# Shaping a minibinder against a Providencia fimbrial protein

The starting design is a 63-residue minibinder that lays a long strand between two strands of its target, a fimbrial protein from Providencia. All structures and binding outcomes described here come from computation, not from measurement.

Target sequence: MTVKVTVVEKTCDIYGNQGPNQPITVEMGDLIIKNIDGKRYNTEIPYILECENSADNPALKLKINGTQMAGQAANVLKTSVDNLGLALKADSSNLNIGAWHKFNYKTRPRLSVTPIASGTGGINDGEMTASATLSVEYQ

Starting binder sequence: MEDIDISFIFRGKERKGKYTPDKGTAEIPKNQHSRIKIKIDNFKIIITYPGEIEVKSKLKKEQ

Backbone model:
């Protein structure tokens, strides 16, 4: 049995600068380990949000899901590098992993990551990667 | 209950997939977007497109 539908609800699409079928890539560049202090190297998550029927500036909510770095604050995303996490923010506020953050379509929060050391051991040089998902829903 | 074939139009393109009623989930063949979440609520299909975030960097001891 096939159910044919037309999209009749308000829908949102989220993507990065590489287009809708590619990841949202955050290139943080070179991070000098001794400079990682939870403040430096703040880097924007460059998301593009397009919602249908959005002329009325609808109330939305967003959420970032991923693996929290063990033993760290709820907004700290685990990376591929031991003792190094990424603190998530929406504008100037901590954005806890898995928690909804409310906003309106025309007033989109700046999402960002800032590297932070766990303080429980050394950080090795080399490549660092991390991954998460960004979801947006109508309120 | 068996999977249901679904078909819908989003942004001018026909999309096809399967909806699993027992799980309340849908699977869409990987062709257009990263991950599509589908709900059915009072004859409405709510489709969202979560973005996959990939962070990349190089850690160095000194510049």
């Amino acid at each position: 049995m096939t159910v044919k539908v037309t999209v009749v609800e308000k829908t949102c699409d989220i993507y990065g600068n590489q287009g809708p079928n590619q990841p949202i890539t955050v290139e943080m560049g070179d991070l000098i380990i001794k400079n990682i202090d939870g403040k430096r190297y703040n880097t924007e998550i460059p998301y593009i949000l397009e919602c249908e029927n959005s002329a009325d500036n609808p109330a939305l909510k967003l959420k970032i899901n991923g693996t929290q770095m063990a033993g760290q604050a709820a907004n700290v995303l685990k990376t591929s590098v031991d003792n190094l996490g990424l603190a998530l923010k929406a504008d100037s506020s901590n954005l806890n992993i898995g928690a909804w953050h409310k906003f309106n379509y025309k007033t989109r929060p700046r999402l960002s990551v800032t590297p932070i050391a766990s303080g429980t051991g050394g950080i090795n040089d080399g490549e660092m990667t991390a991954s998460a998902t960004l979801s947006v829903e109508y309120q | 209950m068996e999977d249901i074939d679904i078909s819908f139009i989003f942004r001018g393109k026909e999309r096809k997939g399967k909806y699993t009623p027992d799980k309340g989930t849908a699977e869409i063949p990987k062709n257009q977007h990263s991950r599509i979440k589908i709900k059915i609520d009072n004859f409405k299909i709510i489709i969202t497109y979560p973005g996959e975030i990939e962070v990349k960097s190089k850690l160095k001891k000194e510049q």

Binder residues 51 to 60 form backbone hydrogen bonds with target I24 to I33 on one side and target G126 to L134 on the other. Binder I53, V55 and L59 point into the largely hydrophobic groove between them, while the binder's first strand pairs with the target's N-terminal strand. Each trial mutates the best design so far, called the reference, and is compared with it.

## Trial 1

What does V55->Y/K61->I, in the long strand and the loop after it, do to the starting design?

The variant is a poorer predicted binder and is set aside. In the reference, V55 sits among target V26, M28, L86 and A130, and K61 rests against target D125. The variant cannot be placed reliably on the target, so its contacts are unknown and neither mutation can be blamed alone.

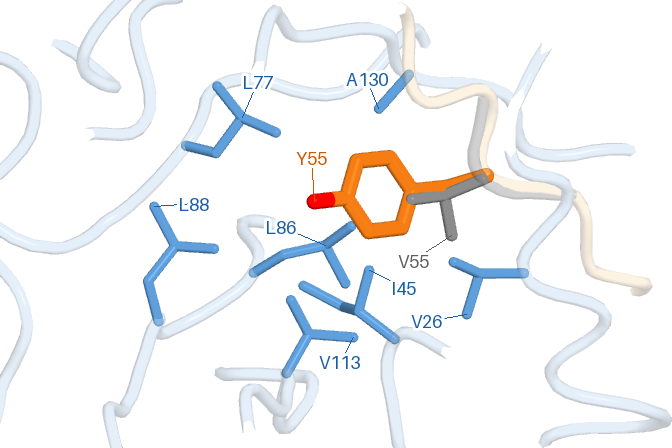
Binder V55->Y, with the old side chain in gray, the new one in orange and target residues, including V26, L86 and A130, in blue. In every panel, a dashed line is a polar contact in that particular model; only those that persist from model to model count as bonds in the text.

## Trial 2

How does K61->A fare by itself?

Predicted affinity is about the same, and the reference stays. Alanine is too short to reproduce the lysine's contact with target D125, which suggests that this contact matters little, although the variant's pose is too uncertain to confirm it.

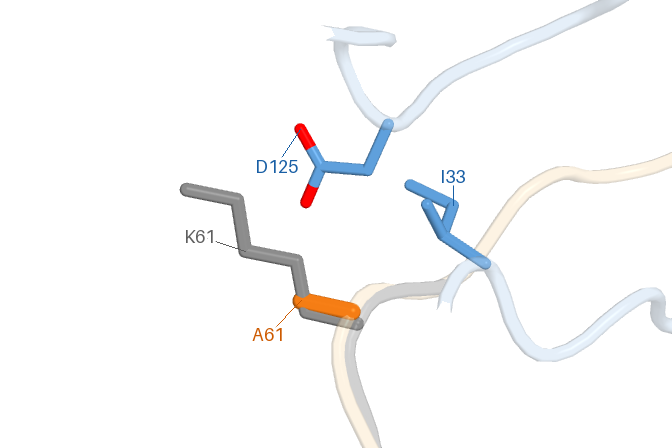
Binder K61->A with target I33 and D125.

## Trial 3

What follows from G51->A/E52->K in the long strand?

The pair is predicted to strengthen binding and becomes the reference. Both positions keep their backbone hydrogen bonds, to target L134 and I24 respectively. A51 adds a methyl group against target I14 and I24, where glycine offers no side chain, and K52 now lies along target P23. Added packing is a plausible cause, but the two contributions are not separated.

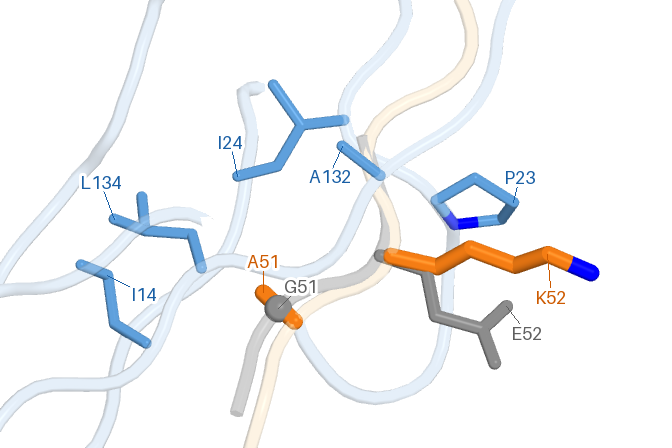
Binder G51->A/E52->K with target I14, P23, I24, A132 and L134.

## Trial 4

How does the design respond to D5->Y/R11->K/P50->L, spread over the first strand, the following loop and the long strand?

It is predicted to bind more tightly, and all three mutations are carried forward. In the reference, D5 touches target T2 and pairs with the backbone of target V5; Y5 pairs with target V3 as well as V5. K11 preserves the salt bridge to target D13 but gives up target P20. L50 settles against target T133, which proline only grazes.

Salt bridges also appear from binder E14 to target K4 and from binder K30 to target D13. Tyrosine and leucine generally suit strands better than aspartate and proline, which may help, though no single mutation can take the credit.

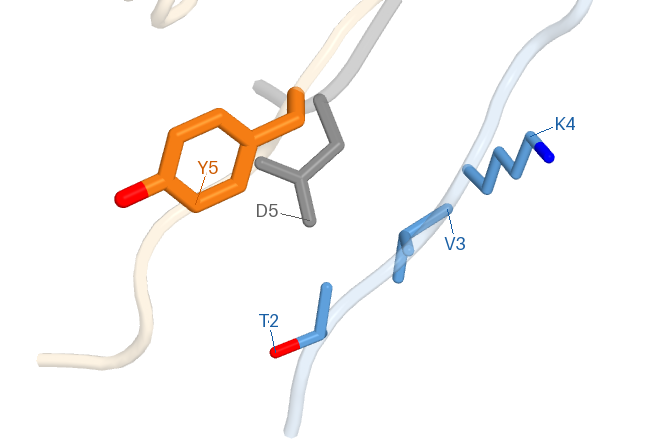
Binder D5->Y with target T2, V3 and K4.

## Trial 5

What is the effect of Y5->D/R15->Y/H33->F, in the first strand, the second strand and a loop?

Predicted affinity decreases sharply, so the reference stands. Before the change, Y5 pairs with target V3 and V5, H33 leans on target Q22 and P23, and R15 has no lasting target contact. No dependable pose emerges for the variant. Restoring aspartate may unsettle the first strand, but either of the other mutations could be responsible.

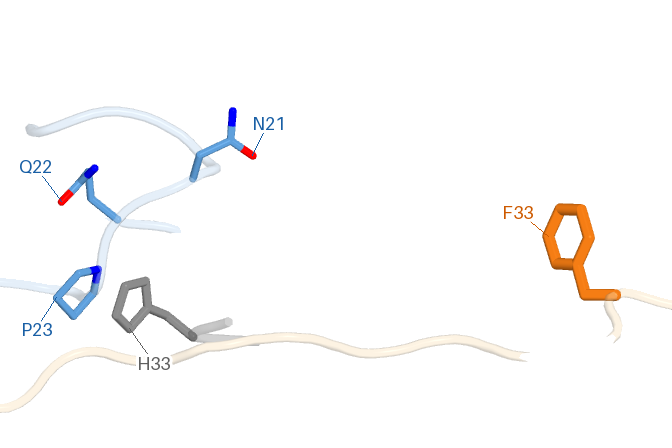
Binder H33->F, laid onto the reference pose, with target N21, Q22 and P23.

## Trial 6

What happens with I47->E in the long strand?

This mutation is predicted to weaken binding and is dropped. Isoleucine lies against target E9, whereas glutamate brings a negative charge close to that acidic side chain, making repulsion a likely cause. Farther away, binder Y5 loses its backbone pairing with target V3 and V5.

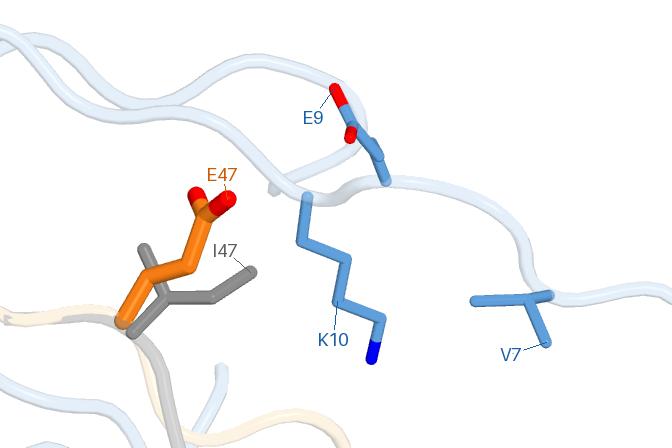
Binder I47->E with target V7, E9 and K10.

## Trial 7

How does A51->M compare with the reference?

It gives a better predicted binder, which becomes the new reference. Methionine retains alanine's contacts with target I14 and I24 and the backbone bond to target L134, and it also reaches target Y15. A long, flexible, nonpolar side chain seems to fill this end of the groove more fully. Binder I9 also gains contact with target T6.

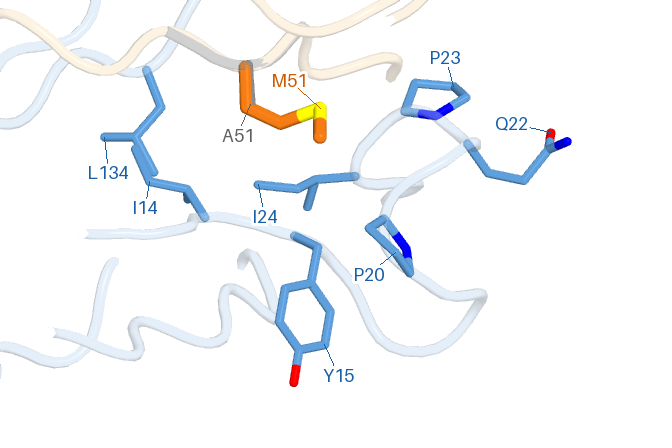
Binder A51->M with target residues including I14, Y15, I24 and L134.

## Trial 8

What does N42->V do in the loop before the long strand?

The variant is predicted to bind more weakly, and N42 stays. Neither side chain touches the target consistently. Binder I9 loses its contact with target T6, but the contacts offer no clear explanation.

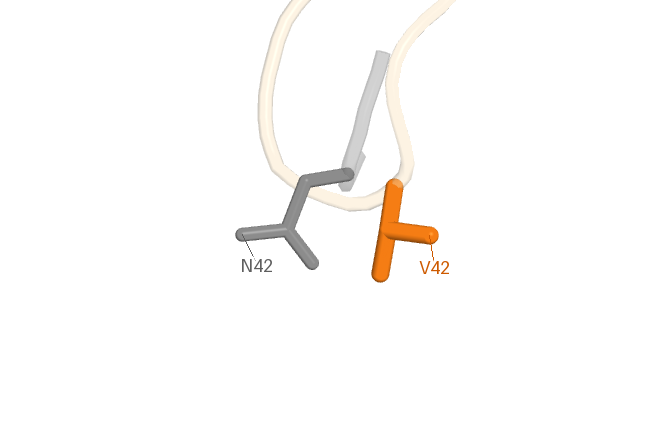
Binder N42->V, with no target residue close enough to draw.

## Trial 9

What comes of N31->Y in the third strand?

Predicted affinity decreases, and the mutation is discarded. Asparagine forms hydrogen bonds with target N21 and the backbone of target P20. Tyrosine rests against the same residues without those bonds. This trial alone cannot distinguish the cost of lost bonds from that of a bulky ring beside the target loop.

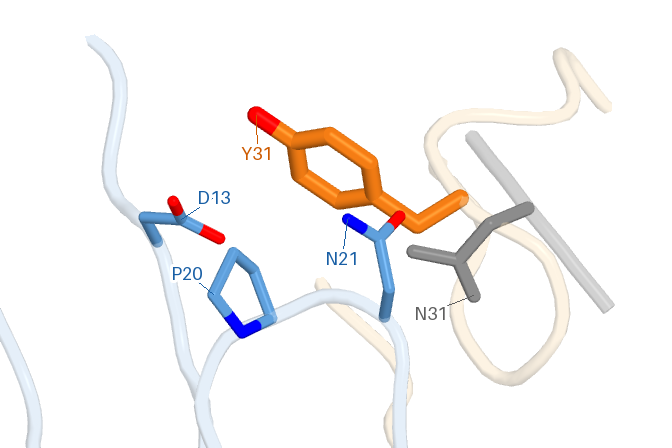
Binder N31->Y with target D13, P20 and N21.

## Trial 10

And what comes of N31->G at the same position?

Predicted binding is essentially unchanged, so the reference keeps N31. Glycine gives up the hydrogen bonds to target P20 and N21 and makes no steady contact in their place. The bonds therefore look dispensable, and bulk is the likelier problem with tyrosine. Binder I9 again parts from target T6, so that loss is also a weak explanation for the previous two results.

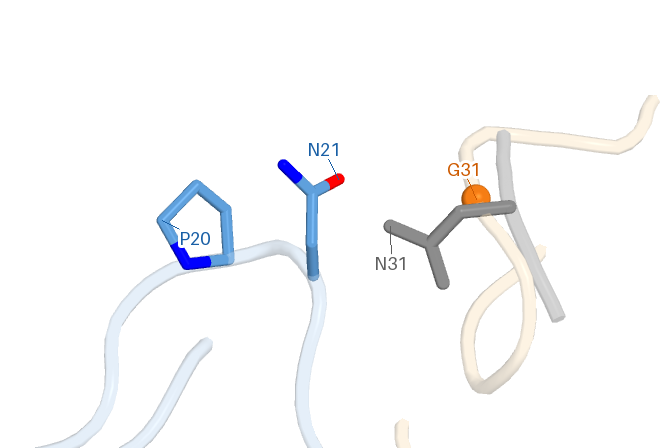
Binder N31->G with target P20 and N21.

## Trial 11

How does M51->G, a return to the starting residue, turn out?

The result is a poorer predicted binder, and methionine remains. The backbone bond to target L134 survives, but the side-chain contacts with target I14, Y15 and I24 vanish, and binder K52 leaves target P23. This supports the inference that position 51 contributes through nonpolar packing as well as strand pairing.

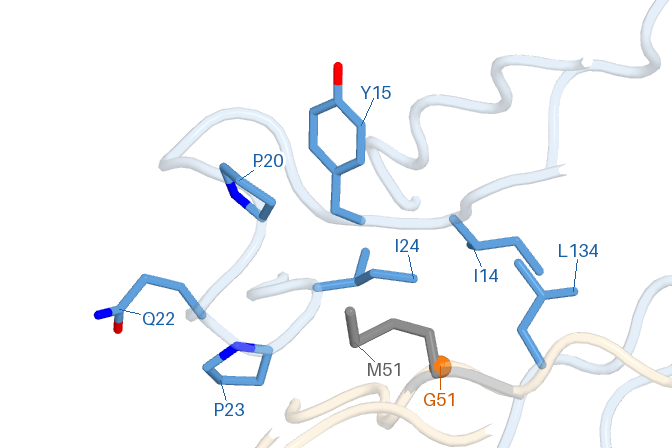
Binder M51->G with target residues including I14, Y15, P23 and I24.

## Trial 12

What does K60->I change at the end of the long strand?

Predicted affinity stays about level, and the mutation is not adopted. Isoleucine loses the salt bridge to target D30 but still touches that residue and keeps the backbone bonds to target L31 and I33. The charge pair apparently adds little, as is common for salt bridges exposed to water.

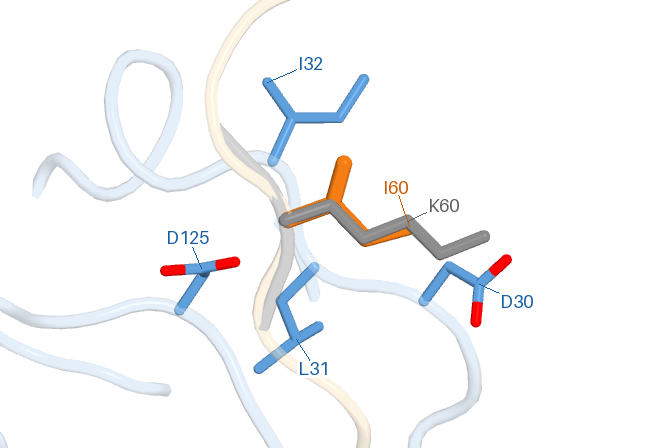
Binder K60->I with target D30, L31, I32 and D125.

## Trial 13

How does K37->R in the fourth strand fare?

Predicted affinity increases, and R37 joins the reference. Both residues are positively charged, and neither holds a steady contact with the target. Neighboring binder I38 now meets target V7, so the benefit may be indirect, but the contacts do not show how arginine would bring it about.

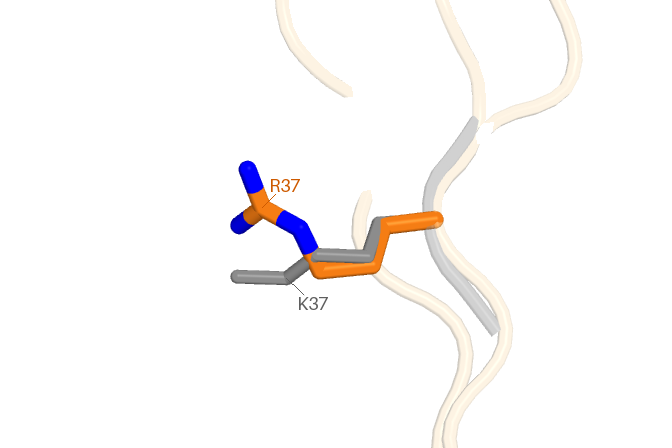
Binder K37->R, with no target residue near enough to show.

## Trial 14

What results from I45->V/I47->F/M51->K, all in the long strand?

The variant is predicted to bind far more weakly and is rejected. Shortening binder I45 removes its contact with target V7, while F47 touches target V7 in place of E9. K51 still lies against target I14 and I24 and forms hydrogen bonds to the backbone of target P20 and Q22, but it loses target Y15.

The pairing of the binder's first strand also shifts. A charge at the nonpolar site around position 51 and disturbed packing near target V7 are both plausible costs, which this combination cannot separate.

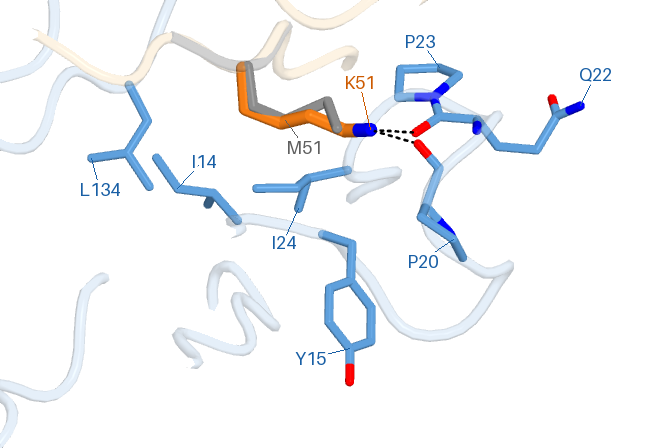
Binder M51->K with target residues including I14, Y15, P20, Q22 and I24.

## Trial 15

What is the effect of L50->K in the long strand?

It is predicted to weaken binding, so leucine is retained. Both side chains contact target T133. Elsewhere, binder R37 gains a salt bridge to target E137, while binder K11 no longer nestles against target D13. These mixed changes do not readily account for the result.

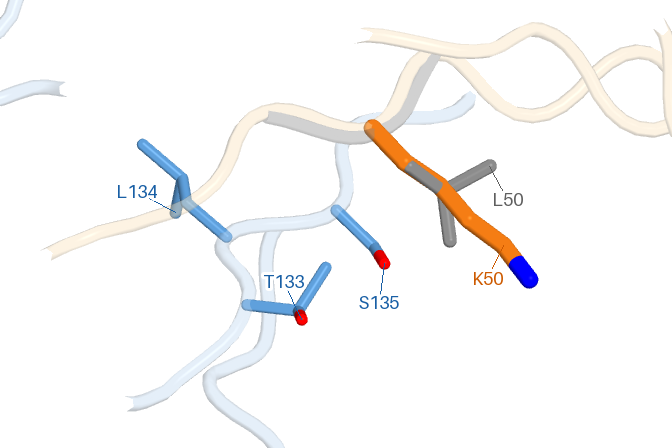
Binder L50->K with target T133, L134 and S135.

## Trial 16

How does the design respond to Y5->E in the first strand?

Predicted affinity decreases, and Y5 is kept. Tyrosine lies against target T2 and pairs with target V3 and V5, whereas glutamate only brushes target V3. Binder E2, D3 and S7 also lose contacts with target M1, V3 and T6, respectively. Tyrosine may hold this strand in place better than an acidic residue does, which fits both trials that exchange it with aspartate.

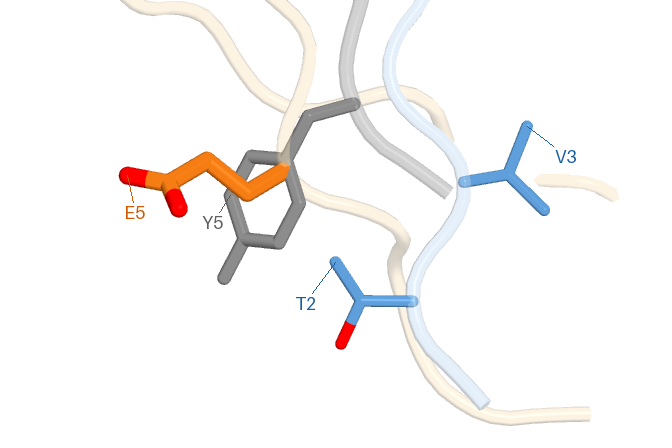
Binder Y5->E with target T2 and V3.

## Trial 17

What does V55->Y do when made alone in the current reference?

The variant is predicted to bind about as tightly, and valine stays. Tyrosine keeps target V26, L86 and A130, loses target M28, and reaches target I45, L77, V113 and S131. Binder I53 meanwhile loses its packing against target A132, so gains and losses may cancel. The groove appears to tolerate the ring here, but the different background means that K61->I cannot simply be blamed for trial 1.

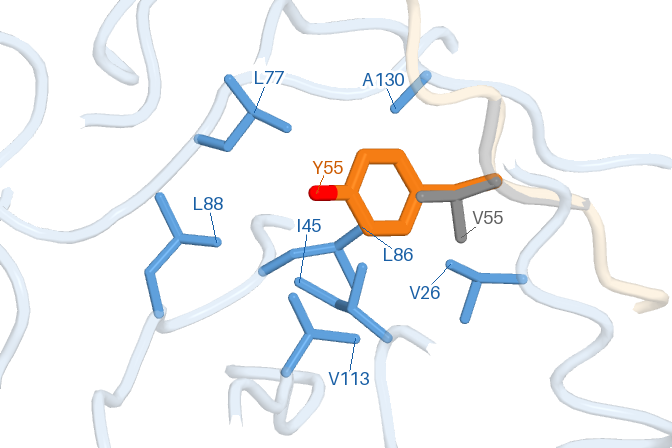
Binder V55->Y with target residues including V26, I45, L77, L86 and V113.

## Trial 18

What follows from N31->V/E54->F, in the third strand and the long strand?

The pair makes a much poorer predicted binder and is not kept. V31 touches target P20 and N21 without asparagine's hydrogen bonds. F54 retains its backbone pairing and its contact with target P23, and adds target T129. At a distance, binder D3 and Y5 lose backbone bonds to target V3 and V5, respectively. That loosening may contribute, but it cannot be assigned to either mutation.

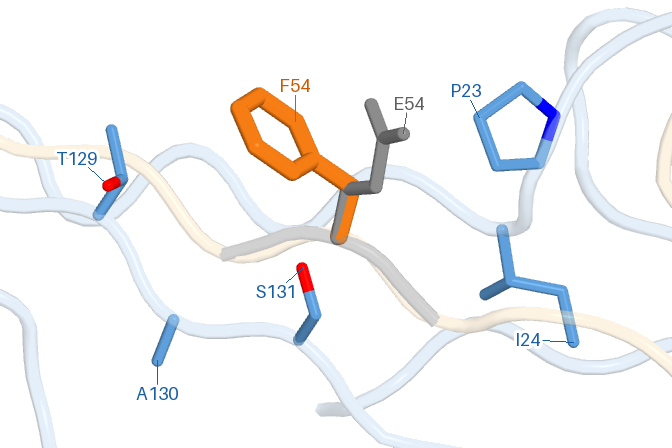
Binder E54->F with target P23, I24, T129, A130 and S131.

## The final design and what the target favors

The best design is the reference established in trial 13. It carries D5->Y/R11->K/K37->R/P50->L/G51->M/E52->K, has a confidently modelled interface, and is predicted to bind far more tightly than the start.

Final binder sequence: MEDIYISFIFKGKERKGKYTPDKGTAEIPKNQHSRIRIKIDNFKIIITYLMKIEVKSKLKKEQ

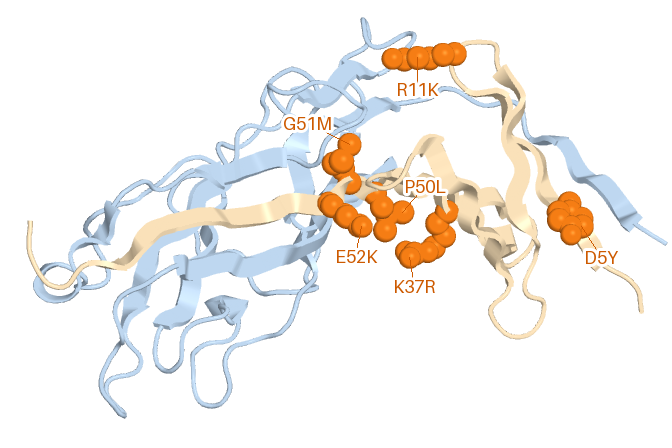
The whole final complex, with the target in pale blue, the binder in pale orange and the side chains that differ from the start as orange spheres.

The predictions favor a long binder strand that pairs with the target along both edges and turns nonpolar side chains into the groove. Binder M51, against target I14, Y15 and I24, has the clearest support. Binder I53 and L59 also occupy the groove, though neither is varied, and tyrosine at 55 offers no advantage over valine.

They also favor a well-paired first strand, with tyrosine at binder position 5, and nonpolar binder I38 and I45 beside target V7. Positive binder K11 and K30 complement target D13, although their value is not isolated. Leucine at 50 and arginine at 37 are each preferred to lysine for unclear reasons, while the side-chain bonds of binder N31 and K60 appear optional.

The changes to avoid in the binder, according to the predictions, are acidic residues at 5 and 47, glycine at 51, lysine at 50, valine at 42 and a bulky ring at 31.